# Changing a minibinder against an IclR-ED domain-containing protein

The target is an IclR-ED domain-containing protein.

Target sequence: MHSPVGRRLPAYSTALGRAILAEHPADVREALVPDAIDPITTHTVTERDAVLAIIDKAADLGYAAESDESCIGVRCFGVALPFARPAIDGLSVAVPMSRLDGAREDFIIETLLSVKARLSMEFAHSVR

Starting binder: MEITIKKFLIVYLGDIKIKIHRGRFEGGRPFRVSRNPDRRSLKRAIRLVIERLNPDAEFRVIEDDE

Predicted structure:
């Protein structure tokens, strides 16, 4: 188990953090992704513009995914939760890649998006 | 300026780990955030995910600092 003191991984290098950042305005995202990115693994994306593009894609898709970037052999999926504006909470699912196939991946993504959508609708309704 | 992720809730569901994290902003937040209600909302999010992934599972939510 990675029990990081490190529960303080940089948001911009994790699926969960990227999903949270994707709910923020672009100028905020750009302010929070540094020019110098320390790799967590040998697979961590360390080019700032590439990380920003990944976050932009996550904003379009509604979720973020990454493999090997925070833990070798693990694929993570993350969505932001709508309990604050802008988002500060996220939910992630991590699965060993050796036990992940396309159907299971699709089901996990569909589940996360469905829960996000449901919570977003309930949040919007309760604000009335 | 750094934003990091503080682990808040973890659930293990077989080989799947489900986590809820809150962003931690080292040096303060560059923006204002509306306040949401409590831990019950975060636990509900996990429950909804678990109900879809494994509807027959019984589970216990464990907080990191408990």
């Amino acid at each position: 188990m990675h029990s990081p003191v490190g529960r303080r991984l940089p948001a911009y290098s994790t699926a969960l953090g990227r999903a949270i950042l994707a709910e923020h305005p672009a100028d905020v995202r750009e302010a929070l992704v540094p020019d110098a990115i320390d790799p967590i693994t040998t697979h961590t994306v360390t080019e700032r513009d590439a990380v920003l593009a990944i976050i932009d894609k996550a904003a379009d898709l509604g979720y973020a995914a990454e493999s090997d970037e925070s833990c070798i052999g693990v694929r993570c999926f993350g969505v932001a939760l709508p309990f604050a504006r802008p988002a500060i909470d996220g939910l992630s699912v991590a699965v060993p890649m050796s036990r992940l196939d396309g159907a299971r991946e699709d089901f996990i993504i569909e589940t996360l998006l469905s829960v996000k959508a449901r919570l977003s609708m309930e949040f919007a309704h309760s604000v009335r | 300026m750094e934003i990091t992720i503080k682990k808040f809730l973890i659930v293990y569901l077989g080989d799947i780990k489900i986590k809820i994290h809150r962003g931690r902003f080292e040096g303060g937040r560059p923006f204002r955030v509306s306040r949401n209600p409590d831990r019950r909302s975060l636990k509900r999010a996990i429950r909804l995910v678990i109900e879809r992934l494994n509807p027959d599972a019984e589970f216990r939510v464990i907080e990191d600092d408990e």

Every structure and outcome here is a computed prediction, and none comes from an experiment.

## I16E/R24K

Q: What happens when the starting binder takes on I16E/R24K?

A: The calculation disfavors this mutant and cannot place it reliably. Binder I16, in the second strand, lies against target R104, while binder R24 has no lasting contact. Glutamate could pair with arginine, but may be a poor substitute for isoleucine's nonpolar bulk. The starting binder remains the current lead.

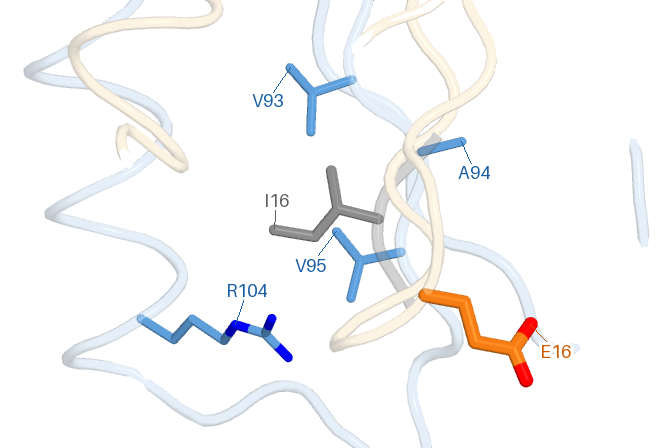
I16E overlaid on the earlier pose, with the old side chain gray, the new one orange, and target V93, A94, V95 and R104 blue. Each close-up shows one of several predicted models, with close polar atoms joined by dashes; a bond that most other predictions lack is treated as absent in the text.

## I20E/S34H

Q: How does I20E/S34H fare?

A: It is predicted to diminish binding, and no dependable pose emerges. In the current lead, I20 rests on target L91 and S34 hydrogen-bonds to the backbone of target R85. Burying a charge beside leucine is a plausible cost, though the histidine may contribute.

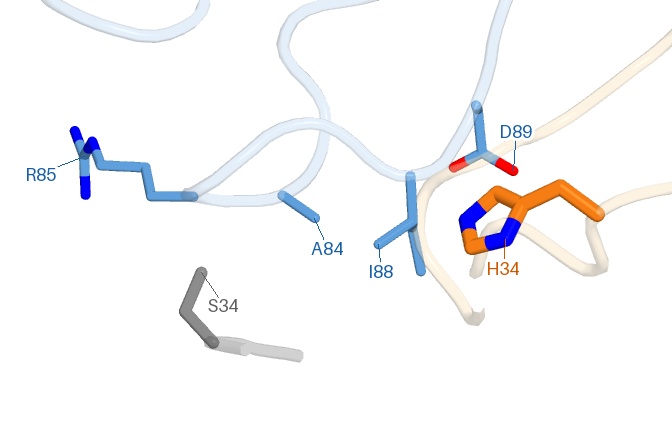
S34H overlaid on the earlier pose, near target A84, R85, I88 and D89.

## K17I/I46L

Q: What should we expect from K17I/I46L?

A: Predicted binding is about the same, so the current lead stays. Binder position 17 keeps its backbone hydrogen bond to target A94, which needs no particular side chain. Position 46 only grazes target L91 either way.

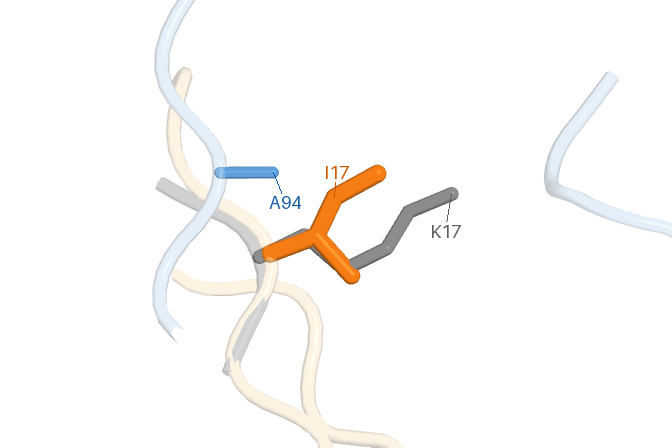
K17I beside target A94.

## K6R/E26M

Q: Where does K6R/E26M take us?

A: The calculation has no clear preference. Binder K6 and E26 merely brush target R7 and R8, respectively, and their replacements find no steady partner, so little seems to be at stake.

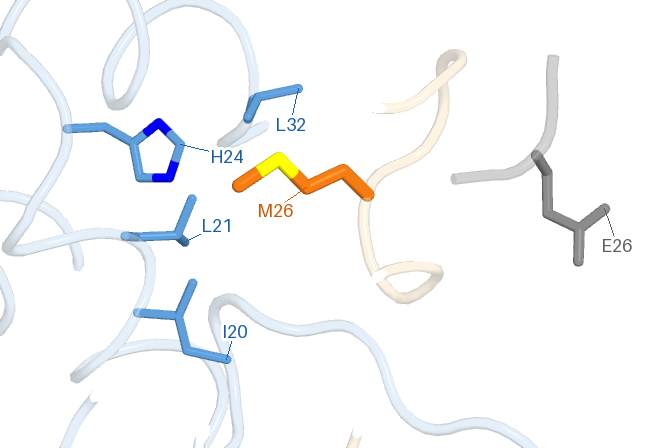
E26M near target I20, L21, H24 and L32, with the old binder overlaid on the new pose.

## I20F/A45V

Q: I20F/A45V enlarges two nonpolar side chains. What follows?

A: The pair is computed to be unfavorable, leaving the pose uncertain. Before the change, binder I20 meets target L91, and A45 in the binder's helix meets target L81 and F83. Extra bulk at either position may crowd this patch.

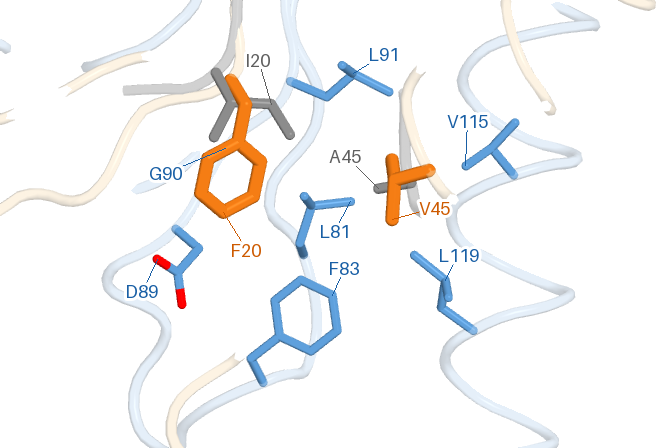
I20F/A45V among target L81, F83, D89 and L91.

## I20Y/V33P

Q: What about I20Y/V33P?

A: This mutant is disfavored by the calculation, again without a trustworthy pose. Tyrosine may fit poorly where binder I20 touches target L91. Proline could also distort the loop where binder V33 touches target I88.

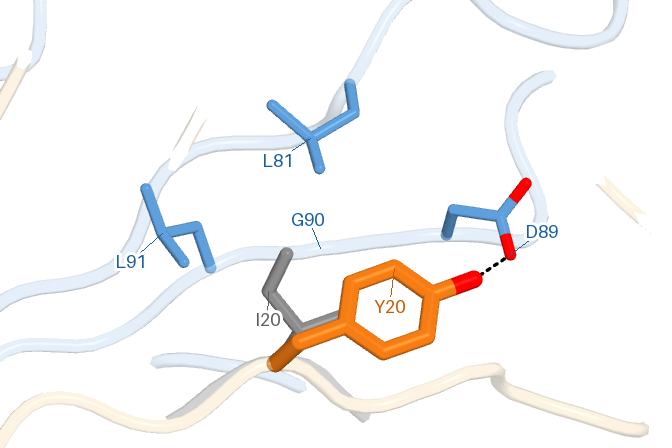
I20Y near target L81, D89, G90 and L91.

## I5V/K19S

Q: I5V/K19S shortens a side chain in each of two strands. What is the effect?

A: It is predicted to boost binding and becomes the current lead. Where binder I5 only skimmed the surface, V5 nestles against target L9, A11 and L16 and forms a backbone hydrogen bond with L9. Binder K6 and K7 gain contacts too, suggesting a better seated first strand. Binder S19 keeps the backbone bond to target S92 and adds a side-chain hydrogen bond. Either change could be responsible.

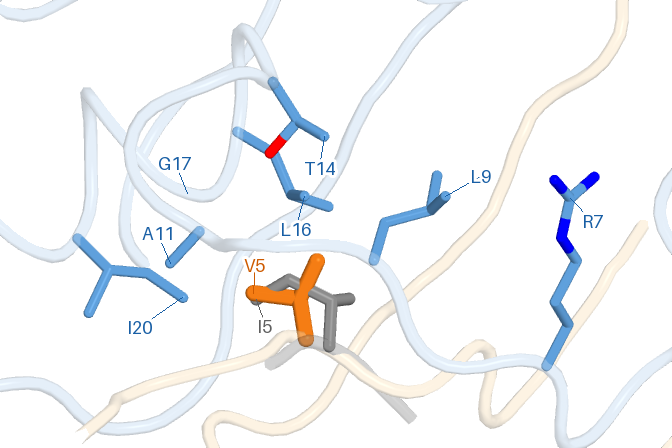
I5V among target L9, A11, T14 and L16.

## Y12T/F31P

Q: With V5 and S19 in place, what does Y12T/F31P do?

A: It is computed to be roughly neutral. Binder position 12 has no stable contact either way, and position 31 keeps target H24 while losing P86. The side-chain bond from binder S19 to target S92 also disappears, so it seems dispensable.

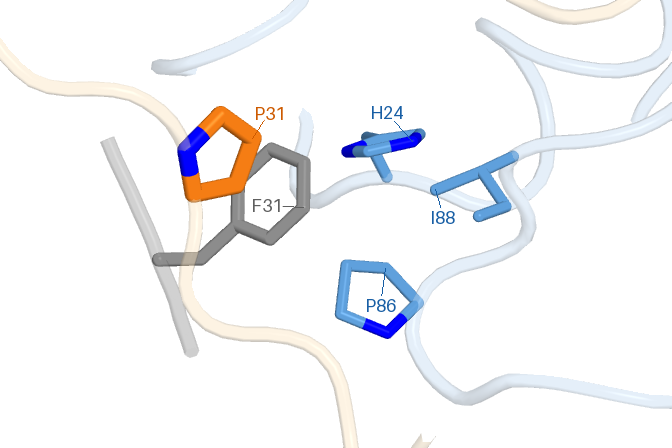
F31P near target H24, P86 and I88.

## D15Y/F31I

Q: How do the loop changes D15Y/F31I compare?

A: Predicted binding holds level. Binder Y15 gives up aspartate's salt bridges to target R99 and R104, but reaches target V95 and hydrogen-bonds to R104, perhaps an even trade. Binder I31 retains target P86 and lets go of H24.

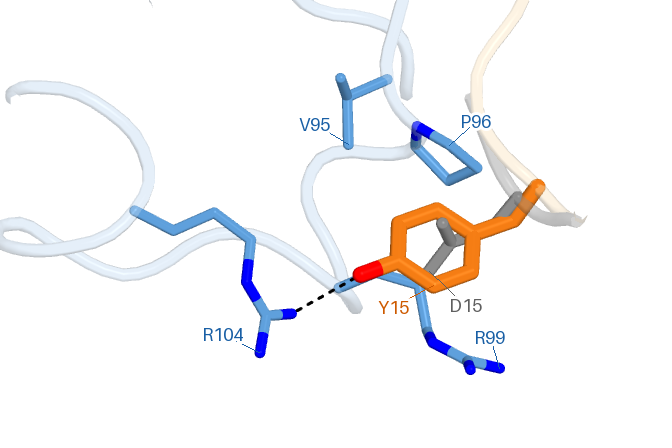
D15Y beside target V95, P96, R99 and R104.

## I3L/I20F

Q: What comes of I3L/I20F?

A: The calculation disfavors it. Binder L3 preserves isoleucine's contacts with target A11, L21 and L32. Binder F20, however, trades target L91 for D89, and binder I18 loses L91 as well. Suspicion falls on the aromatic ring, although position 20 has not been changed alone.

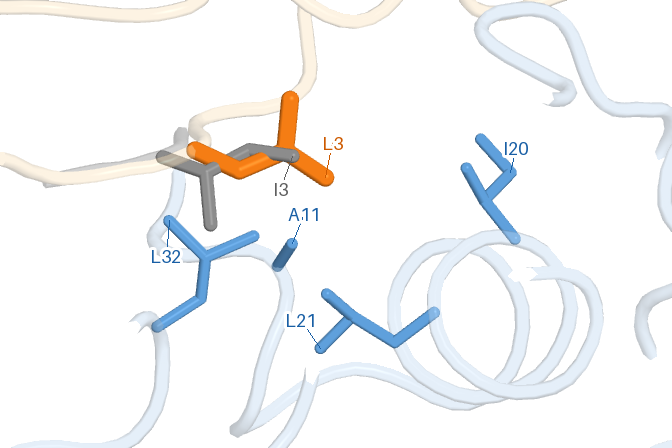
I3L among target A11, I20, L21 and L32.

## L48I/L53Y

Q: In the helix, what does L48I/L53Y bring?

A: Binding is predicted to diminish. Binder I48 still meets target V115, R118 and L119, but Y53 holds only target F107, losing I108 and T111. Binder I18 and I20 also leave target L91. The larger, more polar tyrosine may fit this largely nonpolar surface badly, or isoleucine may strain the helix.

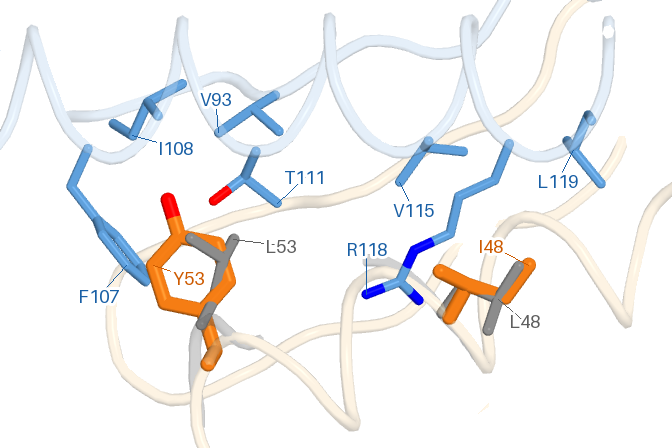
L48I/L53Y against target F107, I108, T111, V115, R118 and L119.

## R24D/S34D

Q: R24D/S34D introduces two acids. How does the calculation respond?

A: It rates the mutant about equal to the current lead. Binder D24 turns a like-charge encounter with target R8 into a salt bridge, but binder E26 loses its own bridge to R8, possibly canceling the gain. Binder D34 preserves the hydrogen bonding to target R85.

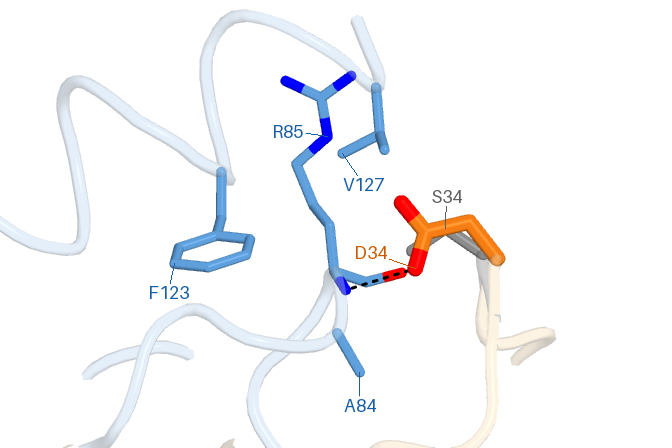
S34D near target A84, R85, F123 and V127.

## D15W/D64N

Q: And if D15W/D64N removes two acids?

A: The computed effect is negligible. Binder W15 spreads over target V95, P96, R99 and R104, which may compensate for the lost salt bridges. Position 64 loses its contact with target V5 at no evident cost.

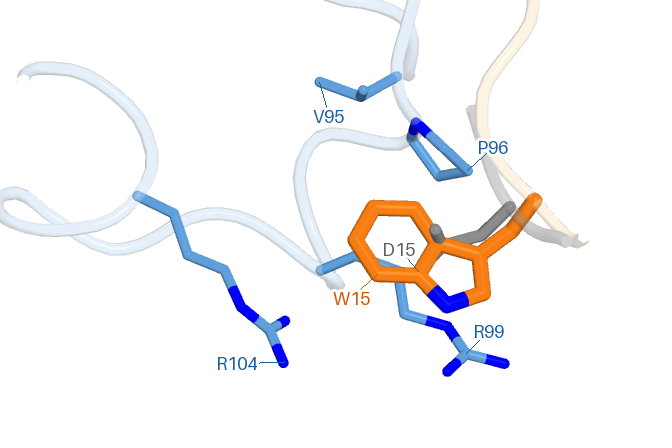
D15W beside target V95, P96, R99 and R104.

## V5I/I62E

Q: V5I/I62E restores the original residue at position 5. What happens?

A: Predicted binding hardly moves, and the current lead keeps V5. Binder I5 retains valine's contacts, including the backbone bond to target L9, and adds target T14. Position 62 stays marginal. Valine itself therefore seems unnecessary for seating this strand.

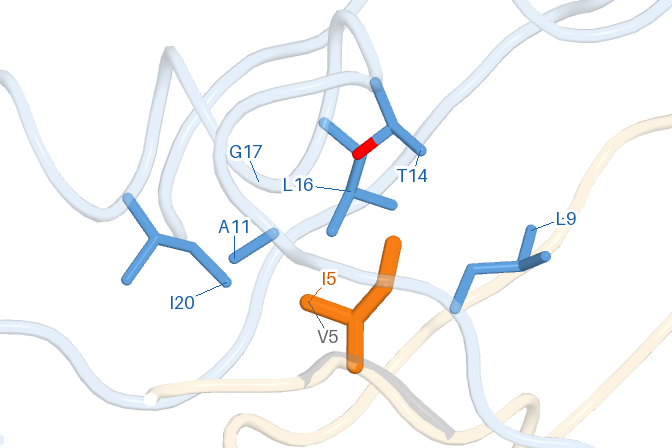
V5I among target L9, A11, T14 and L16.

## G23L/F25P

Q: What does G23L/F25P do at the end of the second strand?

A: It is computed to be favorable, and both changes join the current lead. Binder L23 keeps glycine's backbone bond to target I88 and adds a side chain against target I20 and I88. Binder P25 gives up phenylalanine's contact with target L32. Filling a nonpolar gap is a likely explanation, though proline's rigidity may also matter.

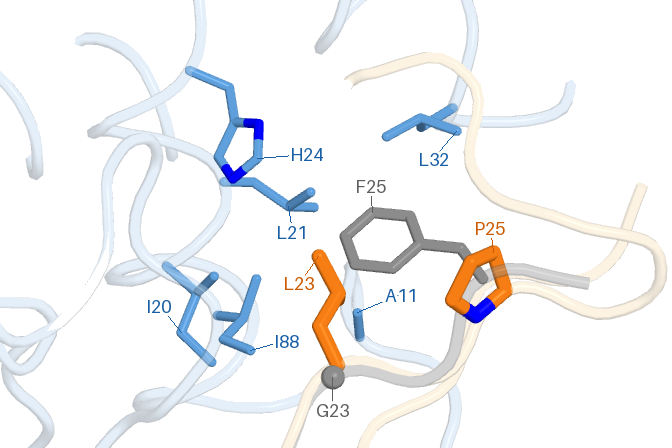
G23L/F25P among target I20, H24, L32 and I88.

## R24Y/L48P

Q: What would you predict for R24Y/L48P?

A: The mutant is disfavored by the calculation, and its pose shifts. Binder Y24 loses target R8, while P48 keeps target V115 but loses R118 and L119. Even the backbone bond from binder I3 to target A11 goes. Proline lacks the amide hydrogen that a helix relies on, so it may be the source of the disruption.

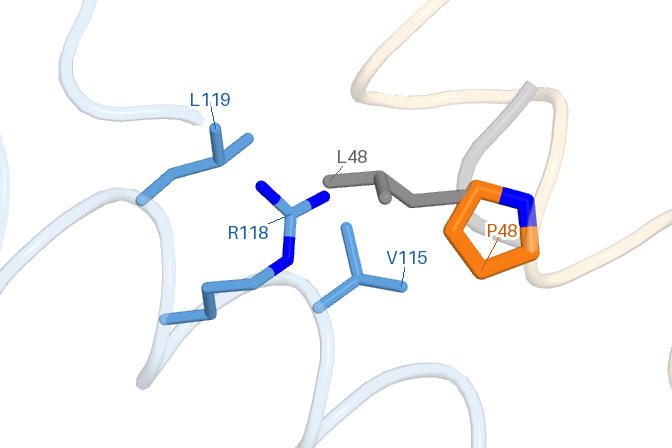
L48P near target V115, R118 and L119.

## I18V/S41T

Q: I18V/S41T removes one carbon and adds another. What results?

A: The pair is computed to be about neutral. Binder V18 still touches target L91 and binder T41 still touches target F83, so both sites appear to tolerate a small difference in size.

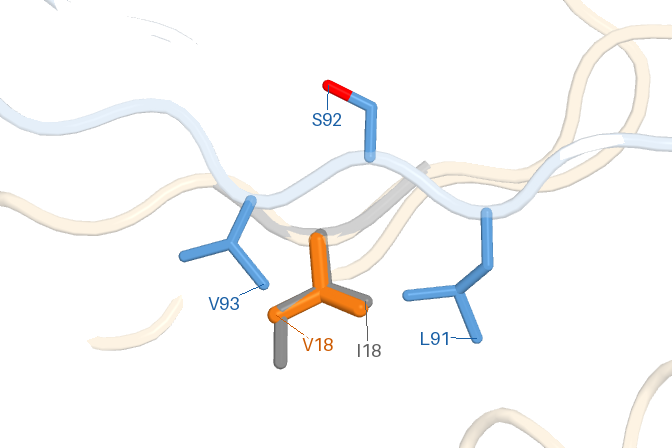
I18V beside target L91, S92 and V93.

## K17H/D65P

Q: How does K17H/D65P turn out?

A: The calculation favors it, making it the current lead. Binder H17 keeps the backbone bond to target A94, lies against target M1 and H2, and hydrogen-bonds to H2. Binder P65 loses only a glancing contact with target V5. A polar ring may offer what lysine and isoleucine do not, though the two changes are not tested separately.

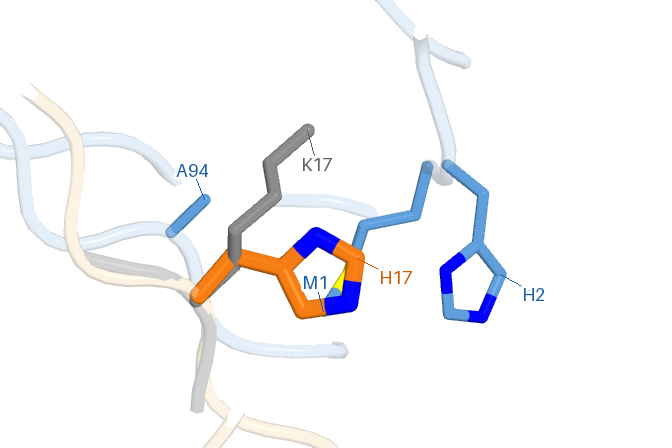
K17H beside target M1, H2 and A94.

## The resulting binder

The best design carries I5V/K17H/K19S/G23L/F25P/D65P. It is predicted to bind far better than the start, with a confidently modelled interface.

Final sequence: MEITVKKFLIVYLGDIHISIHRLRPEGGRPFRVSRNPDRRSLKRAIRLVIERLNPDAEFRVIEDPE

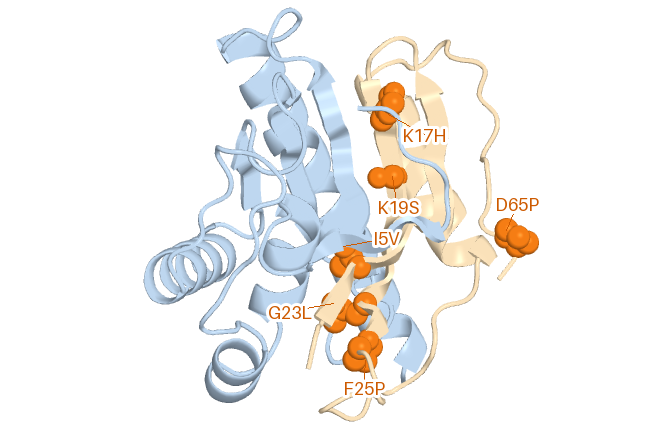
The whole final complex, with the target pale blue, the binder pale orange and the changed side chains as orange spheres.

## What this target wants

The predictions favor a binder that pairs backbone to backbone along two stretches. Binder positions 3, 5 and 7 bond to target A11, L9, R7 and G6, while binder positions 17, 19, 21 and 23 bond to target A94, S92, G90 and I88. Binder position 34 adds a backbone link to target R85.

Aliphatic side chains support this pairing: valine or isoleucine at binder positions 5 and 18, isoleucine at 20 and leucine at 23. L23, like binder H17 and S19, arrives with a partner change, so its individual worth is an inference. In the helix, the favored designs keep a small A45 against target L81, with L48, V49 and L53 along the target helix from F107 to L119. Binder position 15 accepts an acid or an aromatic ring, and position 31 is also forgiving.

The predictions argue against charged or aromatic residues at binder position 20, since every such mutant is disfavored. On thinner evidence, they also discourage glutamate at 16, extra bulk at 45 or 53, and proline within the helix.